# Changes to a minibinder against a dual specificity protein phosphatase

The target is a dual specificity protein phosphatase from Entelegynae.

Target sequence: MATQSPLDPLKELLQVIYETNPPTKPVIGYTWVPRFLEQPPVEMTKSLICGVDCDEVCPNVFVGDEGSARKKDFLQAVGITHVLNTAEGSNFGQVNTGTDFYADAGIKYLGFDLVDAPRTRIIDHFDQGVSFIDEGVSSGGKVLVHCLMGLSRSATFVAAYLMIKKNMKAKEALHTIRKQREVRPNDGFLVQLLQLQAKGLDK

Starting binder sequence: MSKREKLKEFLEIEADHLPEDDRLISKKFKKLLKELEKAIENGDFKKMLEILEEMIEHTKNSYFKKILVKMKKYIFEFINQ

Here is the predicted structure of the unmutated complex.
């Protein structure tokens, strides 16, 4: 059994990234109708999935990019009822949608204006974001959690959801997501997931 | 803050997503990443495009490629406005 140092928990999270091989091959790397669906819908055509990069990473929770978020016919075909935009805004690297954008599709919306940088305090938004994800799933719906590329900000919120609502440790949450999608939260977000975990231990 | 400065800040953030771990990247990729970071610091957008094109051609990893292609797209659009 290896002796743990003060940085071992972060090293263990990074190990998940280094050792997992999620389905990113040419066919599997853009699997938006995941193997959780044994028979994909007949109407799921190439035009419907064009420009979409989206995966179901745990039951009824999807992580995706800006293309997924903007393609309402795809979202309706999948049955998405809730969209969490973790990169809301009109600047570079942001996705400029909103409640009005989704109103005609009947999709509920929550947005956070977050920069994908280590110093961004993403943890301050976990309670609201996790509650929104949980509301969507508990109501019998499906939730898209997205940012620009679906790799860091959005994956971090889903990891927090798994930790808070499914009682997972950060390593287990990240591993669960990585089984389905090649996500890589920035190091500051990984540290903030460990901070979330530490709060749960002190209760 | 100018649009040029906002783009530069975005590109600096995106470059941080590219791995620096010697276990994950080749010596050539690491060299190109250092050249890219310098080009971003200098605001040399045409040089950035040259470097990004070389990184994309030599990268098999879909995660790195997604980042590089997005950076290239934003730079190309900015230059051609």
């Amino acid at each position: 059994m290896a002796t743990q140092s003060p940085l071992d928990p972060l090293k263990e999270l990074l190990q998940v990234i280094y050792e997992t091989n999620p389905p990113t091959k040419p066919v599997i790397g853009y699997t938006w109708v995941p193997r959780f669906l044994e028979q994909p819908p007949v109407e799921m055509t190439k035009s419907l999935i064009c420009g979409v990069d989206c995966d179901e990473v745990c039951p009824n929770v999807f992580v995706g990019d800006e293309g997924s978020a903007r393609k309402k016919d795809f979202l309706q075909a999948v049955g998405i009822t809730h969209v969490l935009n973790t990169a809301e805004g009109s600047n570079f690297g942001q996705v400029n949608t909103g409640t009005d954008f989704y109103a005609d599709a009947g999709i509920k919306y929550l947005g956070f204006d977050l920069v994908d940088a280590p110093r961004t305090r993403i943890i301050d938004h976990f309670d609201q974001g996790v509650s929104f994800i949980d509301e969507g799933v508990s109501s019998g719906g499906k939730v898209l959690v997205h940012c620009l590329m679906g790799l860091s900000r959005s994956a971090t919120f889903v990891a927090a959801y798994l930790m808070i609502k499914k009682n997972m440790k950060a390593k287990e949450a990240l591993h669960t997501i990585r089984k389905q999608r090649e996500v890589r939260p920035n190091d500051g977000f990984l540290v903030q997931l460990l901070q979330l975990q530490a709060k749960g231990l002190d209760k | 803050m100018s649009k040029r400065e906002k783009l530069k800040e975005f590109l600096e953030i995106e470059a941080d997503h590219l791995p620096e771990d010697d276990r994950l990247i080749s010596k050539k990729f690491k060299k190109l990443l250092k050249e890219l970071e310098k080009a971003i610091e200098n605001g040399d957008f045409k040089k950035m495009l040259e470097i990004l094109e070389e990184m994309i051609e030599h990268t098999k990893n879909s995660y790195f490629k997604k980042i590089l292609v997005k950076m290239k797209k934003y730079i190309f659009e900015f230059i051609n406005q």

Every structure and every effect on binding described here is a computed prediction, not a measurement.

## Trial 1: E14D

Glu14, in the binder's first helix, lies near a like charge, the target's Asp116. Shortening it to aspartate gives a variant predicted to bind far worse than the parent sequence, which here is the starting design. No reliable binding arrangement emerges. Since the charge is unchanged, the loss may reflect aspartate's shorter reach or its poorer fit in a helix.

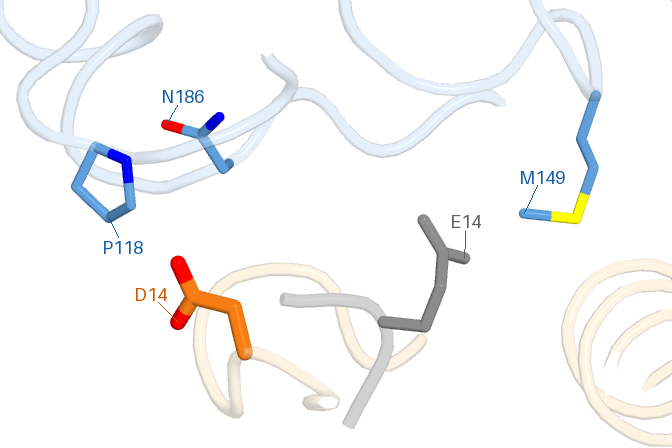
E14D laid onto the parent's pose near target Pro118, Met149 and Asn186, with the old side chain gray, the new one orange and target residues blue. These views use one predicted model apiece and draw its polar contacts as dashes; the text follows the consensus of the predictions, so the two can differ.

## Trial 2: F10Y and I13K

Both changes fall in the first helix, where Phe10 rests against the target's Phe92, Gly93 and Leu148, and Ile13 grazes its Val115 and Asp116. The pair is far inferior by the score, and the binder cannot be placed with confidence. A hydroxyl may be unwelcome in the nonpolar patch, or lysine may be a poor substitute for isoleucine; the trial cannot separate these possibilities.

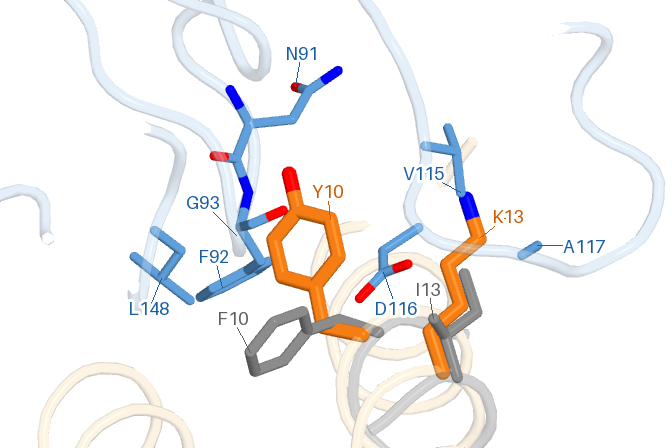
F10Y and I13K laid onto the parent's pose, with target residues including Phe92, Leu148, Val115 and Asp116.

## Trial 3: L7Y

Binder Leu7, also in the first helix, leans on the ring of target Phe92. With tyrosine here, predicted binding is much worse, and the complex has no dependable geometry. Aromatic rings often pair well, but a space that suits leucine may not admit a longer, rigid side chain.

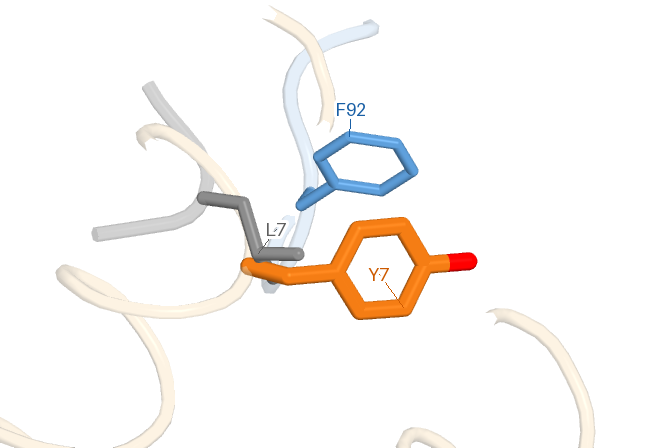
L7Y beside target Phe92.

## Trial 4: K3V and F10T

Binder Lys3 touches target Phe92 from the start of the first helix, while Phe10 covers Phe92, Gly93 and Leu148. The double variant scores as greatly inferior, and its placement is uncertain. Both replacements are short and branch close to the backbone, so they plausibly lose reach and weaken the helix. Neither can be blamed individually.

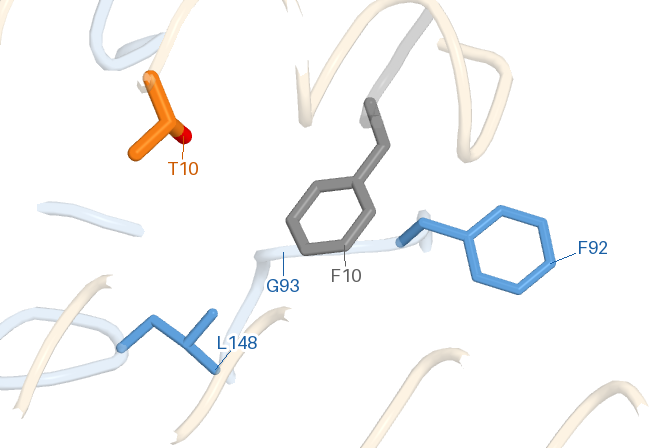
F10T laid onto the parent's pose, with target Phe92, Gly93 and Leu148.

## Trial 5: L24I

Leu24 sits in a binder loop, against the target's Tyr18. Exchanging it for its isomer leaves predicted binding about the same. Isoleucine keeps the contact, which suggests that this spot accepts either branching pattern. The parent sequence retains leucine.

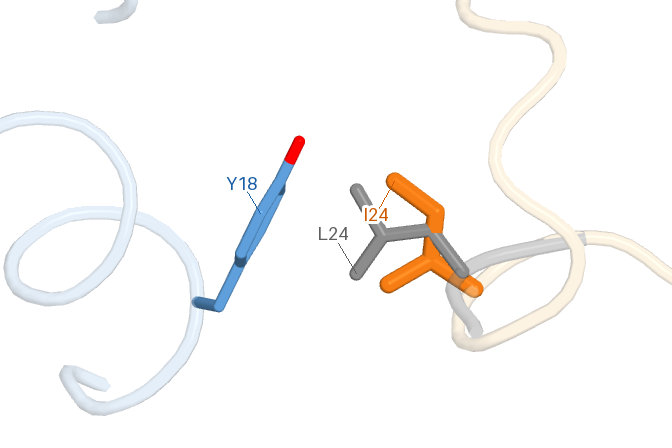
L24I next to target Tyr18.

## Trial 6: L7W

This change puts tryptophan where binder Leu7 meets target Phe92. The variant is predicted to bind far worse, and no trustworthy complex is obtained. As with tyrosine, a large ring probably overfills the space available to leucine.

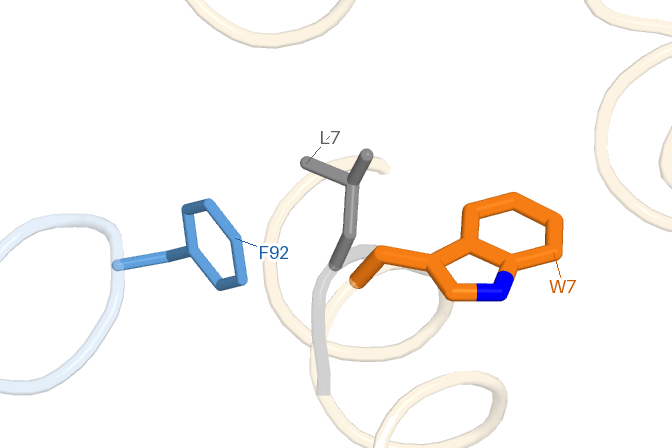
L7W laid onto the parent's pose beside target Phe92.

## Trial 7: K70Q

Lys70, in the binder's fourth helix, forms a salt bridge with target Glu66 and lies along target Leu148 and Met149. The glutamine variant is superior by the score and becomes the parent sequence.

The salt bridge is gone, but the nonpolar contacts remain. Elsewhere, binder Ser62 now touches target Trp32, and binder Tyr74 hydrogen-bonds to the backbone of target Gly93. A neutral amide may sit more comfortably than a charge beside these greasy residues, since shielding a charge from water can cost more than a salt bridge repays.

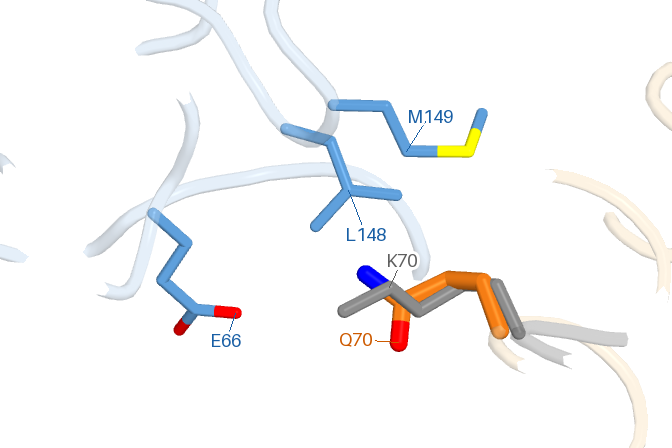
K70Q with target Glu66, Leu148 and Met149.

## Trial 8: I67V

Ile67, in the fourth helix, presses against target Met149, and valine is one carbon smaller. This variant is predicted to bind worse, so isoleucine stays. Val67 still reaches Met149, and binder Lys66 now touches it too, but the smaller side chain likely fills the space less completely.

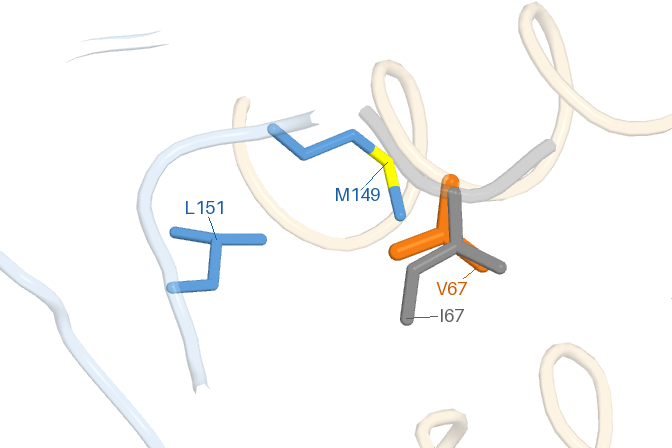
I67V with target Met149 and Leu151.

## Trial 9: Q70D

Binder Gln70, which lies against target Leu148 and Met149, is changed to aspartate. By the score the result is far inferior, with no convincing placement on the target. Aspartate offers less nonpolar surface and brings a negative charge toward target Glu66. Taken together, the three residues tried here suggest a preference for a fairly long, uncharged side chain.

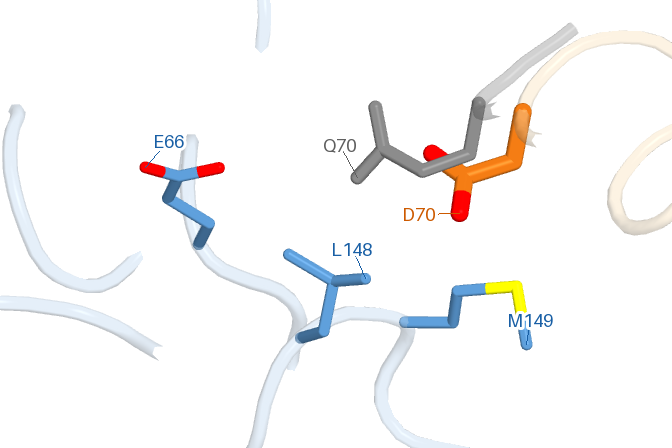
Q70D with target Glu66, Leu148 and Met149.

## Trial 10: V69T and Y74D

In the fourth helix, Val69 touches target Tyr30, while Tyr74 contacts target Phe92 and hydrogen-bonds to the Gly93 backbone. Changing both makes predicted binding much worse.

The binder shifts: Thr69 has no lasting partner, Asp74 only brushes Phe92, and binder Ser62 leaves target Trp32. Losing tyrosine's ring and hydrogen bond is a plausible cause, although this trial alone cannot assign the effect.

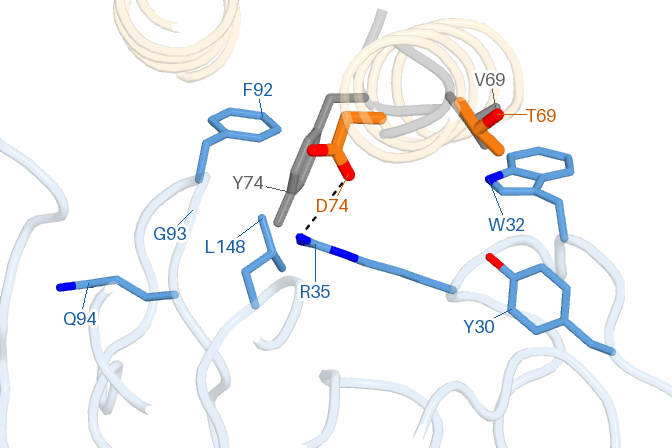
Y74D and V69T with target residues including Tyr30, Trp32, Phe92 and Gly93.

## Trial 11: E14K

In the current parent sequence, binder Glu14 makes only glancing contact with target Met149. Reversing its charge yields a design that is far inferior by the score.

Lys14 does form a salt bridge with target Asp116, but it also approaches the positive charge of target Arg153. That repulsion may outweigh the new pairing. Since aspartate also fares badly, both glutamate's length and its charge may matter.

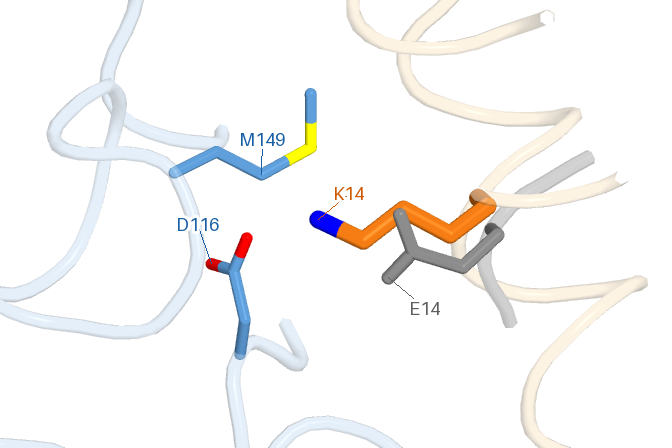
E14K with target Asp116 and Met149.

## Trial 12: K65E

Lys65, in the fourth helix, has no consistent contact with the target. With glutamate in its place, the score is essentially unchanged, and the change is not kept. Glu65 touches target Val27, while binder Ser62 loses target Trp32. This peripheral position seems to tolerate either charge.

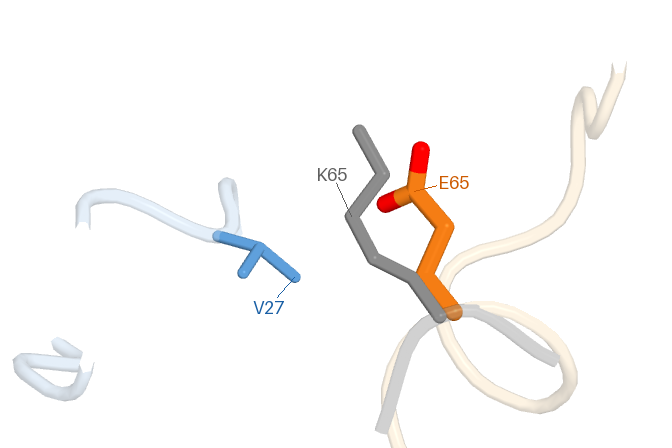
K65E near target Val27.

## Trial 13: H17N

His17, in the first helix, rests against target Asp116 and hydrogen-bonds to both its side chain and its backbone. The asparagine variant is predicted to bind better and is carried forward.

Asn17 keeps only the backbone hydrogen bond, and binder Asp21 now nestles against target Tyr18. The compact amide may let the following loop settle more favorably, though the contacts do not establish this.

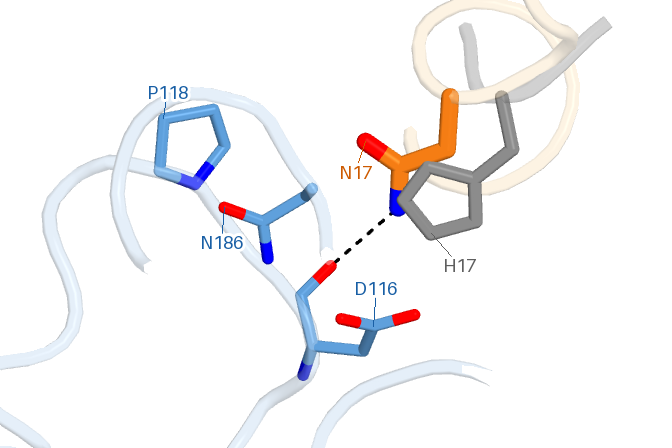
H17N with target Asp116, Pro118 and Asn186.

## Trial 14: E20Q and V69T

Binder Glu20 is a loop residue with no regular partner on the target, and Val69 touches target Tyr30. Changed together, they give a design superior by the score, and both enter the parent sequence.

Neither new residue holds a steady target contact, but binder Pro19 now meets target Arg184. The benefit may be indirect, through the loop's shape or the binder's overall charge, and it cannot be credited to either change alone.

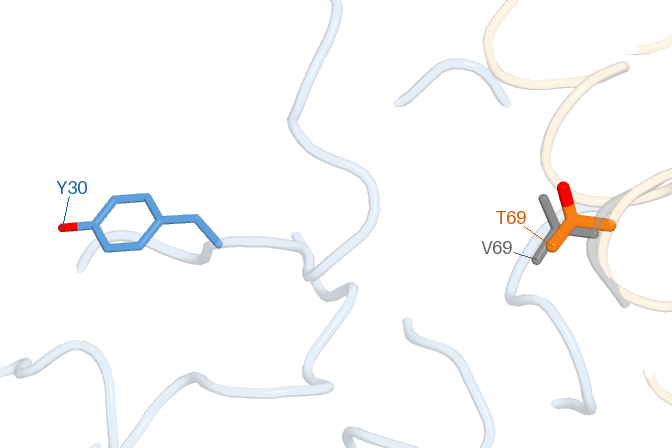
V69T near target Tyr30.

## Trial 15: Y74D

Binder Tyr74 now lies against target Phe92 and Leu148 while hydrogen-bonding to the Gly93 backbone. Aspartate, introduced this time on its own, is predicted to bind far worse.

The binder moves, and Asp74 scarcely reaches Phe92. Distant interactions also disappear: binder Asn17 and Asp21 lose their hydrogen bonds to the target's Asp116 backbone and Tyr18, and Pro19 leaves target Arg184. Tyrosine thus appears to anchor the whole arrangement, and its removal could account for the result of trial 10.

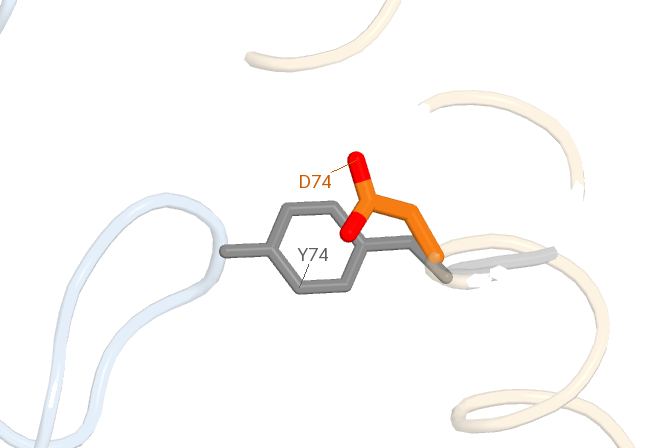
Y74D with the old binder laid onto the new pose, where no target residue is near enough to be drawn.

## Trial 16: K3Y

Binder Lys3, in contact with target Phe92, is replaced by tyrosine. The variant is inferior by the score, so lysine remains. Tyr3 still touches Phe92, but binder Phe10 loses target Leu148. The stiff ring may nudge the first helix out of a position that lysine's flexible chain allows.

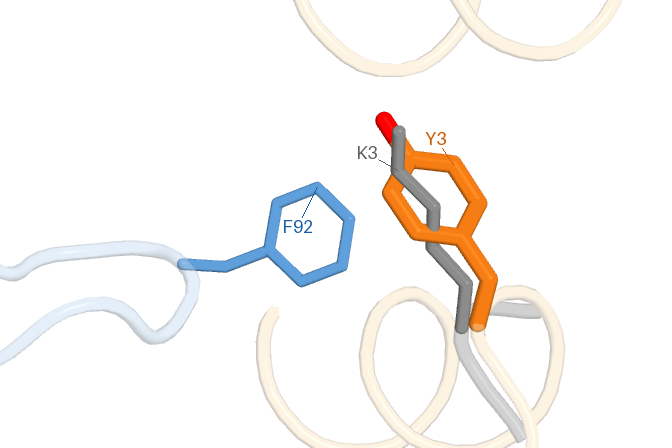
K3Y beside target Phe92.

## Trial 17: L7F

Phenylalanine replaces binder Leu7 against target Phe92, offering a ring without a polar group. Predicted binding is far worse, and the change is dropped.

Phe7 keeps the contact, but the interface rearranges. Binder Phe78 reaches Phe92, and binder Asn17 and Tyr74 gain hydrogen bonds to target Asp116 and Glu66, respectively. Meanwhile, binder Ile67 loses target Leu151, Gln70 loses Leu148, and Tyr74 loses Phe92. All three aromatic replacements fare badly here, which points to bulk and shape as the likely problem.

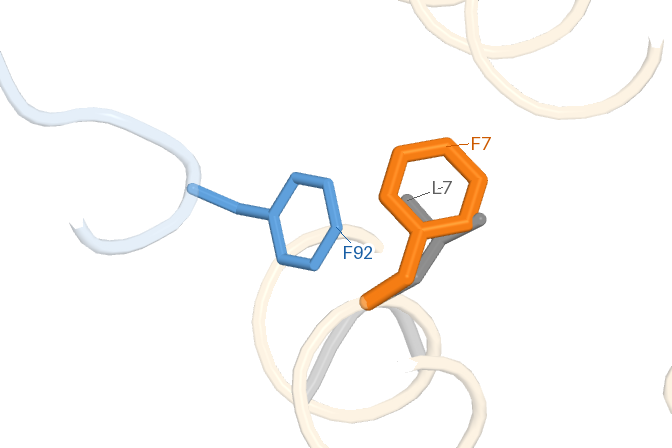
L7F beside target Phe92.

## The resulting design

The best design is the one from trial 14, carrying H17N, E20Q, V69T and K70Q. It is predicted to bind far better than the starting design, and its interface is modelled with confidence.

Final binder sequence: MSKREKLKEFLEIEADNLPQDDRLISKKFKKLLKELEKAIENGDFKKMLEILEEMIEHTKNSYFKKILTQMKKYIFEFINQ

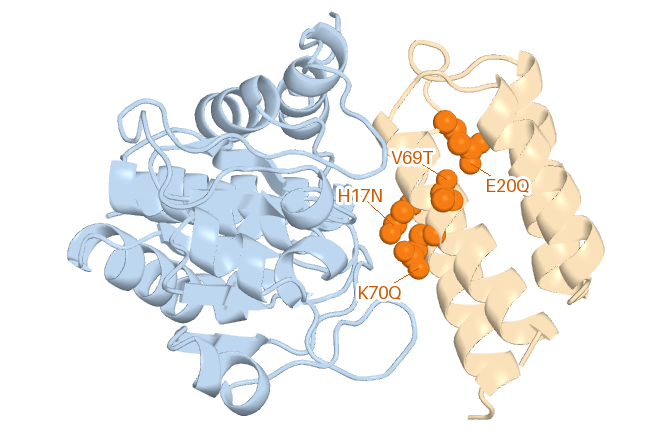
The whole final complex, with the target pale blue, the binder pale orange and the side chains that differ from the start as orange spheres.

## What this target wants from a binder

The predictions favor a close fit around the target's loops. Target Phe92 is surrounded by binder Lys3, Lys6, Leu7, Phe10 and Tyr74. Position 7 does best with leucine and position 3 with flexible lysine, while position 74 benefits from a ring that can also hydrogen-bond to the Gly93 backbone. Phe10 looks worth keeping, although it is never changed alone.

Against target Leu148, Met149 and Leu151, the predictions prefer isoleucine at binder position 67 and neutral glutamine at 70. Near target Asp116, they favor glutamate at 14 and a compact hydrogen-bonding amide at 17. Gln20 and Thr69 are supported only as a pair.

Around target Tyr18, binder Asp21 supplies a hydrogen bond, and either leucine or isoleucine serves at 24. Binder Ser62 and Tyr63 meet target Glu182, and binder Lys66 pairs with target Asp53, but these positions are untested.

The predictions disfavor aromatic rings at binder positions 3 and 7, a smaller side chain at 67, aspartate at 14, 70 or 74, and lysine at 14. They also caution against judging a change by its salt bridges alone, since nearby charges and nonpolar fit appear able to outweigh them.